# Designing a nanobody against a putative pre-16S rRNA nuclease

The target is a bacterial protein annotated as a putative pre-16S rRNA nuclease, and the binder is a nanobody (VHH).

Target sequence: MHADPPRSPLAERPRVLGVDPGARRVGLAVSDPLGLTAQGLETFVRGRGSLLAHLEALARDYALERVVVGLPRRLDGGEGDAAASARQLAARIATALGLPVELWDERLTSAAAQRAFPAGSRKDWDRLAAVFILQSWLDARAGTEPEASA

Starting nanobody: QVQLQESGGGLVQAGGSLRLSCAASGRTSNTLTTGWFRQAPGKEREFVATVNWNNGNTVYADFVKGRFTLSRDNAKNMVYLQMNSLKPEDTAVYYCGASLISGIPWRPGDYQYWGQGTQVTVSS

The target site spans a helix face (Ala90, Ala91, Ala94, Thr95), a loop (Gly98, Leu99, Pro100), the following strand (Val101, Glu102, Leu103) and nearby Glu65 and Arg66.

All structures and binding effects here are computed predictions, not measurements. Each trial mutates the template, meaning the best design so far, and is compared with it. Numbering is sequential along each chain rather than following an antibody scheme.

## Trial 1

Q: The starting nanobody has no reliable docked position, so its CDR2 residue Asn54 has no defined contacts. What does N54R do?

A: The predicted effect is negative. The complex remains uncertain, leaving no contacts to explain why.

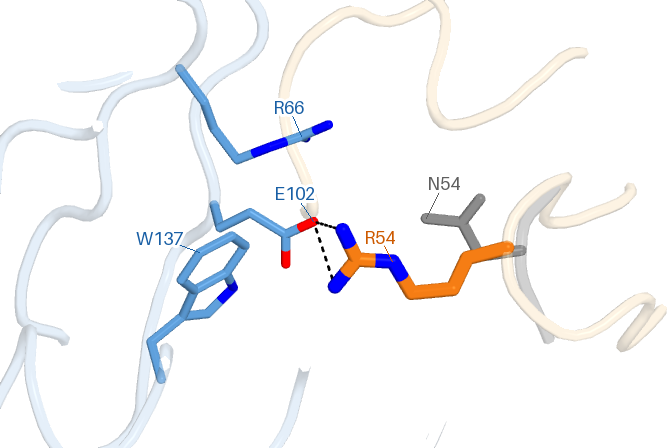
N54R near target Arg66, Glu102 and Trp137, with the old side chain gray, the new one orange and target residues blue. Throughout, dashed lines are the polar contacts of just the one model drawn; some don't hold up in repeat predictions, and the text doesn't count them.

## Trial 2

Q: Binder Leu32, in CDR1, likewise lacks defined contacts. How does L32I fare with N54V?

A: This pair also has a negative predicted effect. No dependable binding mode emerges, and the starting design remains the template.

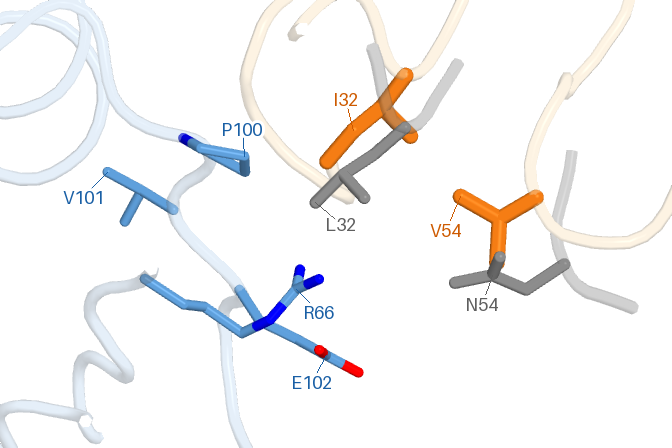
L32I and N54V, with target Arg66, Pro100, Val101 and Glu102.

## Trial 3

Q: What if the same leucine becomes tyrosine, L32Y?

A: The predicted effect is strongly positive, and this becomes the template. The nanobody now docks convincingly, with its Tyr32 hydrogen-bonding to target Arg66 and resting on Pro100. Tyrosine probably suits this spot by combining a flat packing surface with a polar tip.

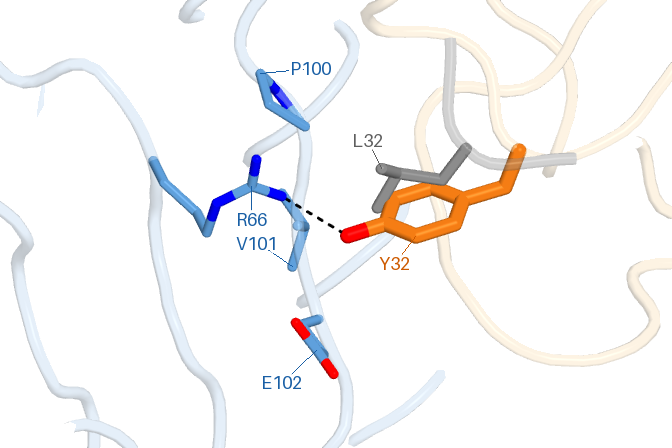
L32Y beside target Arg66, Pro100, Val101 and Glu102.

## Trial 4

Q: Binder Ile101, in CDR3, lies against target Ala90, Ala91, Ala94 and Leu103. What comes of I101V?

A: The predicted effect is neutral, so isoleucine stays. Valine reaches only target Ala90 and Leu103, suggesting that a slightly smaller hydrophobic group covers enough of this patch.

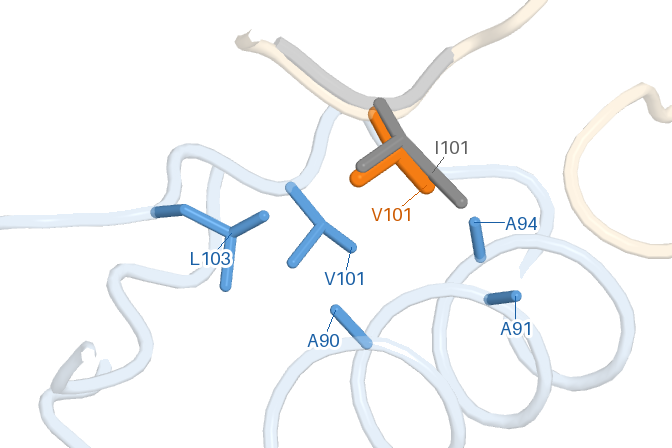
I101V among target Ala90, Ala91, Ala94, Val101 and Leu103.

## Trial 5

Q: Binder Asn30 (CDR1) touches target Pro100, while Asn55 (CDR2) has no lasting contact. What do N30Y and N55D do together?

A: Their predicted effect is positive, and both join the template. Binder Tyr30 covers target Leu99 as well as Pro100, while Asp55 finds no steady partner. Broader nonpolar packing is a plausible reason, though neither mutation is tested alone.

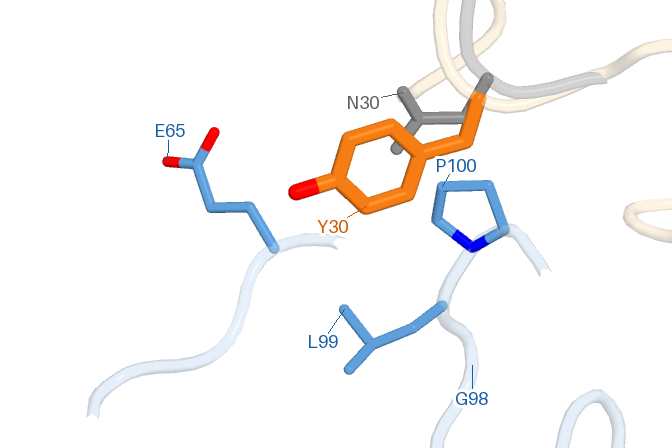
N30Y with target Glu65, Gly98, Leu99 and Pro100.

## Trial 6

Q: Binder Tyr30 covers target Leu99 and Pro100. In CDR3, Ser102 pairs backbone to backbone with target Val101, packs against Glu102 and hydrogen-bonds to the Leu103 backbone. What follows from Y30F with S102D?

A: The predicted effect is strongly negative, and the docking becomes unreliable. Aspartate may be repelled by target Glu102, but the loss of the tyrosine hydroxyl could also matter.

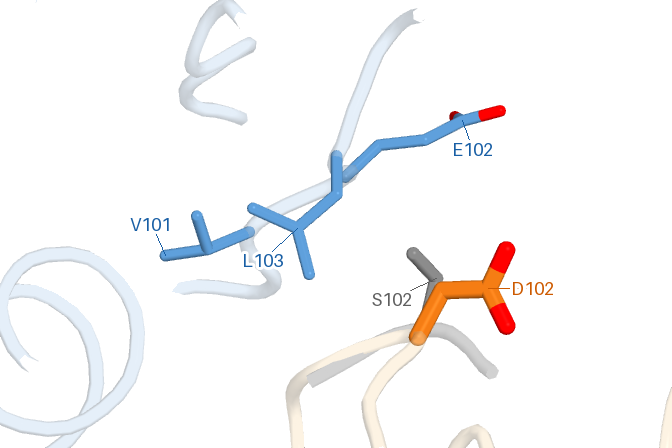
S102D beside target Val101, Glu102 and Leu103.

## Trial 7

Q: Binder Ile101 now contacts target Ala90, Ala91 and Leu103, and Tyr113 (CDR3) grazes Gly98. How do I101W and Y113Q fare?

A: Together they have a large negative predicted effect, leaving no trustworthy complex. Tryptophan may be too bulky against the helix, although the glutamine's share is unknown.

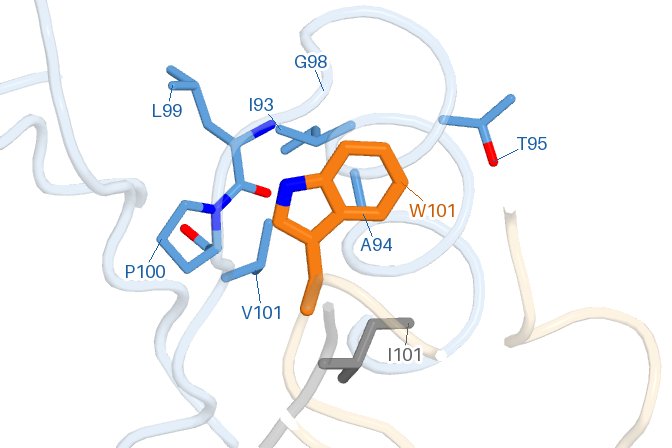
I101W overlaid on the template's pose, with target Ile93, Ala94, Thr95 and Gly98 through Val101.

## Trial 8

Q: Binder Ser102 holds the target strand from Val101 to Leu103, and Arg107 (CDR3) brushes target Arg87. What about S102T with R107Y?

A: The predicted effect is sharply negative. Threonine keeps serine's contacts, and Tyr107 has no stable partner. Elsewhere, binder Tyr32 loses a hydrogen bond that it makes to target Glu102 in the template, Leu100 leaves target Ala94, and Ile101 leaves target Leu103. Threonine's extra methyl might shift the fit, but either mutation could be responsible.

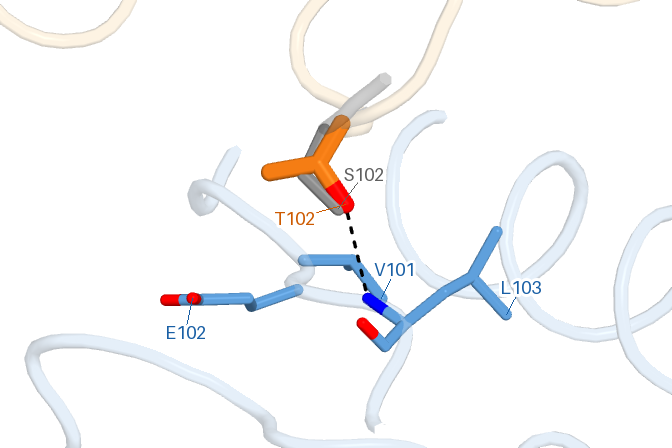
S102T against target Val101, Glu102 and Leu103.

## Trial 9

Q: Binder Thr31 (CDR1) has no persistent contact, and Arg107 only skims target Arg87. What do T31I and R107E bring?

A: A positive predicted effect carries both into the template. Neither new residue contacts the target steadily, and binder Leu100 and Ile101 lose target Ala94 and Leu103, respectively. The contacts do not explain the gain, although reversing the charge near target Arg87 might ease repulsion.

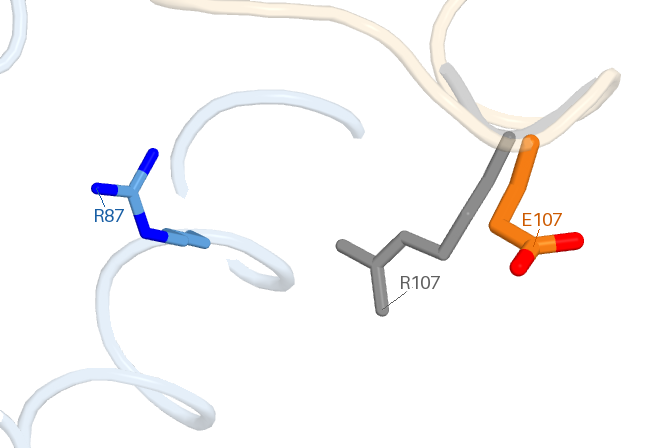
R107E with target Arg87.

## Trial 10

Q: In CDR3, binder Gln112 rests on target Ala94 and Thr95, while Tyr113 grazes Gly98. What happens with Q112A and Y113R?

A: The predicted effect is roughly neutral, and the template stands. Binder Ala112 retains only target Thr95, Arg113 hydrogen-bonds to that residue's backbone, and binder Arg27 gains a salt bridge with target Glu65. The new polar contacts may offset lost packing.

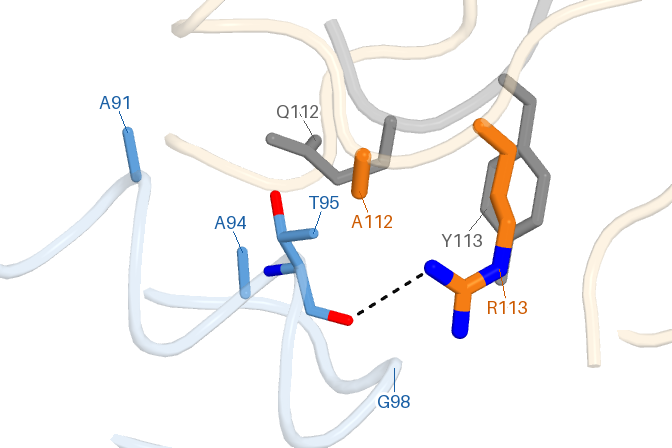
Q112A and Y113R near target Ala91, Ala94, Thr95 and Gly98.

## Trial 11

Q: Binder Tyr32 hydrogen-bonds to target Arg66 and Glu102 and packs against Pro100 and Glu102, while Ser102 binds the target strand. How does Y32F with S102P turn out?

A: The predicted effect is strongly negative, with no convincing docking. Phenylalanine lacks the hydroxyl, and proline lacks both a hydroxyl and a backbone NH, so lost hydrogen bonds at either position are a likely cause.

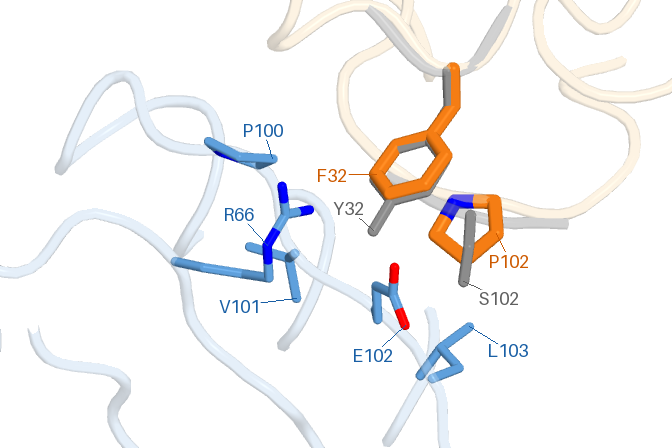
Y32F and S102P with target Arg66 and Pro100 through Leu103.

## Trial 12

Q: Binder Tyr113 sits at the edge of target Gly98. What does Y113R do alone?

A: By itself, its predicted effect is negative. Arginine merely grazes target Gly98, without the backbone hydrogen bond of trial 10. That bond may depend on having the smaller alanine at binder position 112.

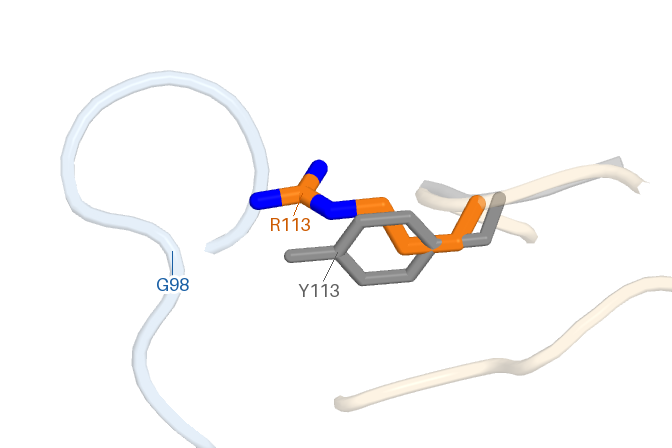
Y113R near target Gly98.

## Trial 13

Q: Binder Tyr30 lies on target Leu99 and Pro100, and Ser102 lies along the target strand. What results from Y30L with S102D?

A: A large negative effect is predicted, and the binding mode becomes uncertain. Sharing S102D with trial 6 casts suspicion on the aspartate, but both trials also remove the tyrosine.

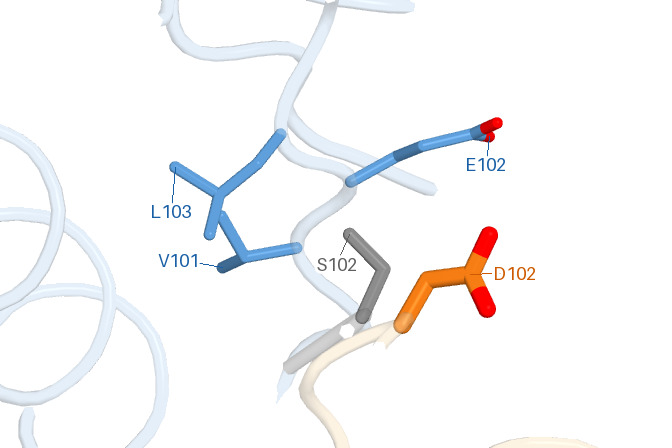
S102D with target Val101, Glu102 and Leu103.

## Trial 14

Q: Binder Leu100 (CDR3) packs against target Gly98 and Leu99 and forms a backbone hydrogen bond with Val101. Binder Tyr30 covers the same target loop. What about L100Y with Y30L?

A: The pair's predicted effect is strongly negative, and no reliable complex forms. Moving the ring from binder position 30 to 100 may leave one spot underfilled and the other crowded.

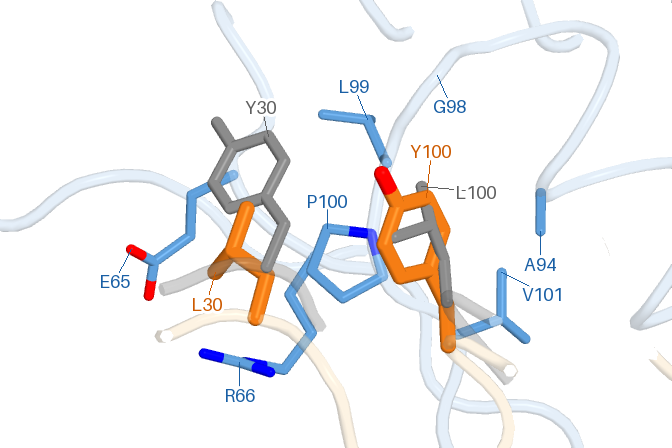
L100Y and Y30L with target Glu65, Arg66, Ala94 and Gly98 through Val101.

## Trial 15

Q: Binder Tyr30 and Leu100 both touch target Leu99. How do Y30E and L100M fare?

A: Again the predicted effect is very negative, with docking unresolved. Glutamate probably suits the nonpolar loop and nearby target Glu65 poorly, while methionine's contribution cannot be separated.

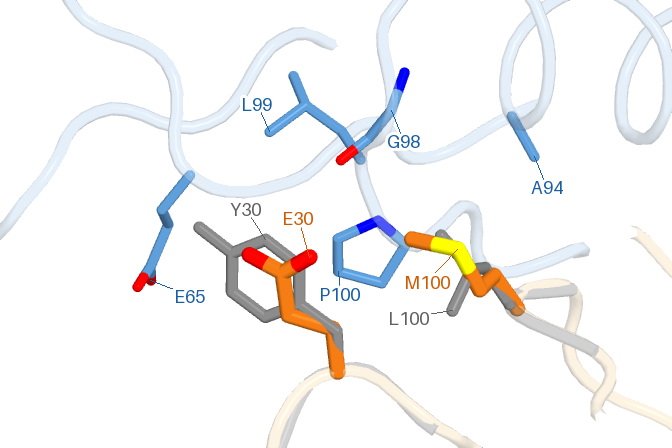
Y30E and L100M near target Glu65, Ala94, Gly98, Leu99 and Pro100.

## Trial 16

Q: Binder Tyr32 links target Arg66 and Glu102, and Ile101 sits on target Ala90 and Ala91. What do Y32W and I101Y do?

A: They have a strongly negative predicted effect, and the nanobody has no dependable placement. Tryptophan cannot reproduce tyrosine's hydroxyl, and a ring at binder position 101 may crowd the helix, as suspected in trial 7.

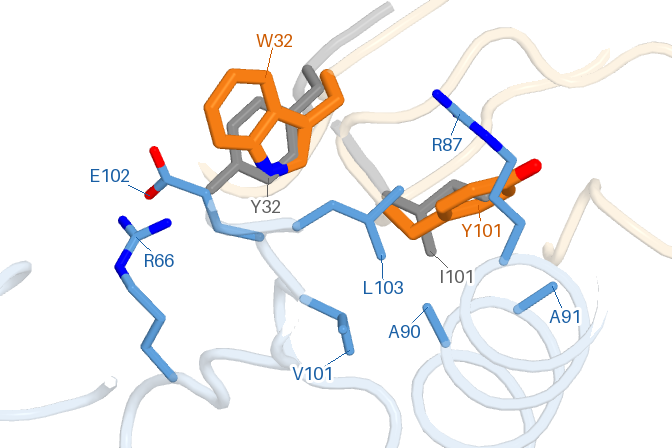
Y32W and I101Y with target Arg66, Arg87, Ala90, Ala91 and Val101 through Leu103.

## Trial 17

Q: Binder Tyr32 and Ser102 both contact target Glu102. What follows from Y32K with S102W?

A: The predicted effect is heavily negative, with no credible docked structure. Lysine gives up the ring and brings positive charge near target Arg66, while tryptophan may not fit where serine meets the strand.

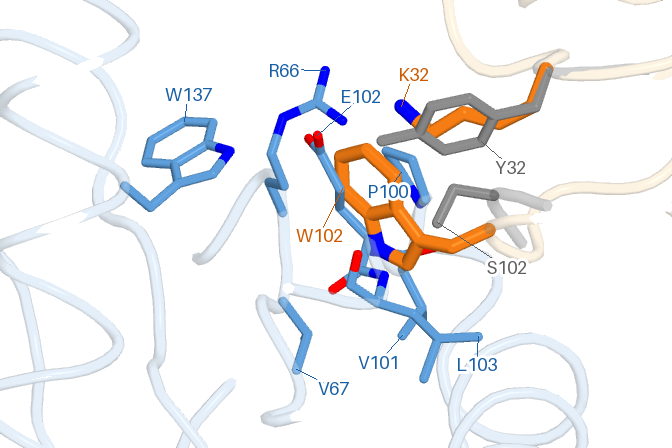
Y32K and S102W overlaid on the template's pose, with target Arg66, Val67, Pro100 through Leu103 and Trp137.

## Trial 18

Q: Binder Tyr30 and Leu100 together cover target Gly98 through Pro100. What comes of Y30P with L100F?

A: The outcome is a large negative predicted effect, and the docking is again uncertain. Proline may reshape CDR1, or phenylalanine may crowd the target loop.

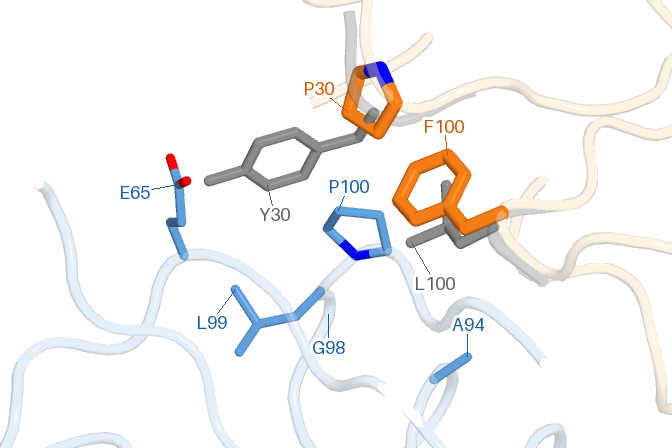
Y30P and L100F with target Glu65, Ala94, Gly98, Leu99 and Pro100.

## The best design

The template from trial 9 is the overall best, carrying N30Y, T31I, L32Y, N55D and R107E. Its predicted binding is far better than the starting nanobody's, and its interface is modelled with confidence.

Final nanobody: QVQLQESGGGLVQAGGSLRLSCAASGRTSYIYTTGWFRQAPGKEREFVATVNWNDGNTVYADFVKGRFTLSRDNAKNMVYLQMNSLKPEDTAVYYCGASLISGIPWEPGDYQYWGQGTQVTVSS

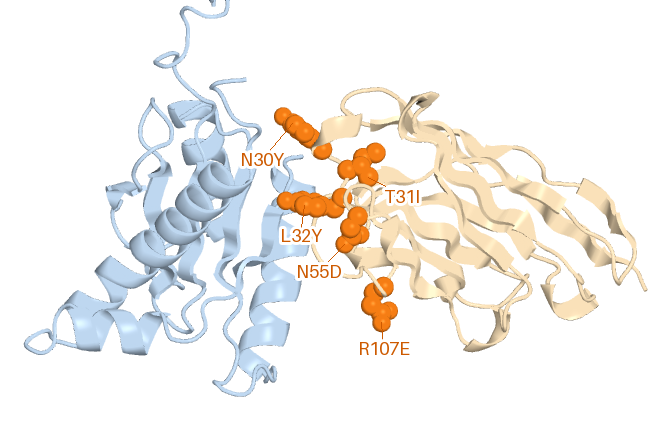
The whole final complex, with the target pale blue, the binder pale orange and side chains that differ from the start as orange spheres.

## What this target wants

In CDR1, the predictions favor tyrosine at binder position 32, with its ring on target Pro100 and hydrogen bonds to Arg66 and Glu102. This is the only gain traced to a single mutation. They also favor tyrosine at binder position 30, covering target Leu99 and Pro100.

In CDR3, they favor leucine at 100 and a small serine at 102, both making backbone hydrogen bonds with target Val101. Binder position 101 suits a compact branched hydrophobe, isoleucine or valine, against the helix alanines. Binder Gln112 adds packing on target Ala94 and Thr95, though alanine is tolerated there alongside Y113R.

The predictions argue against replacing either CDR1 tyrosine, placing aromatic rings at binder positions 100 to 102, swapping Ser102 for aspartate, proline or even threonine, and introducing Y113R alone. Apart from the last, these warnings come from paired mutations, so they apply more firmly to the combinations than to any single change.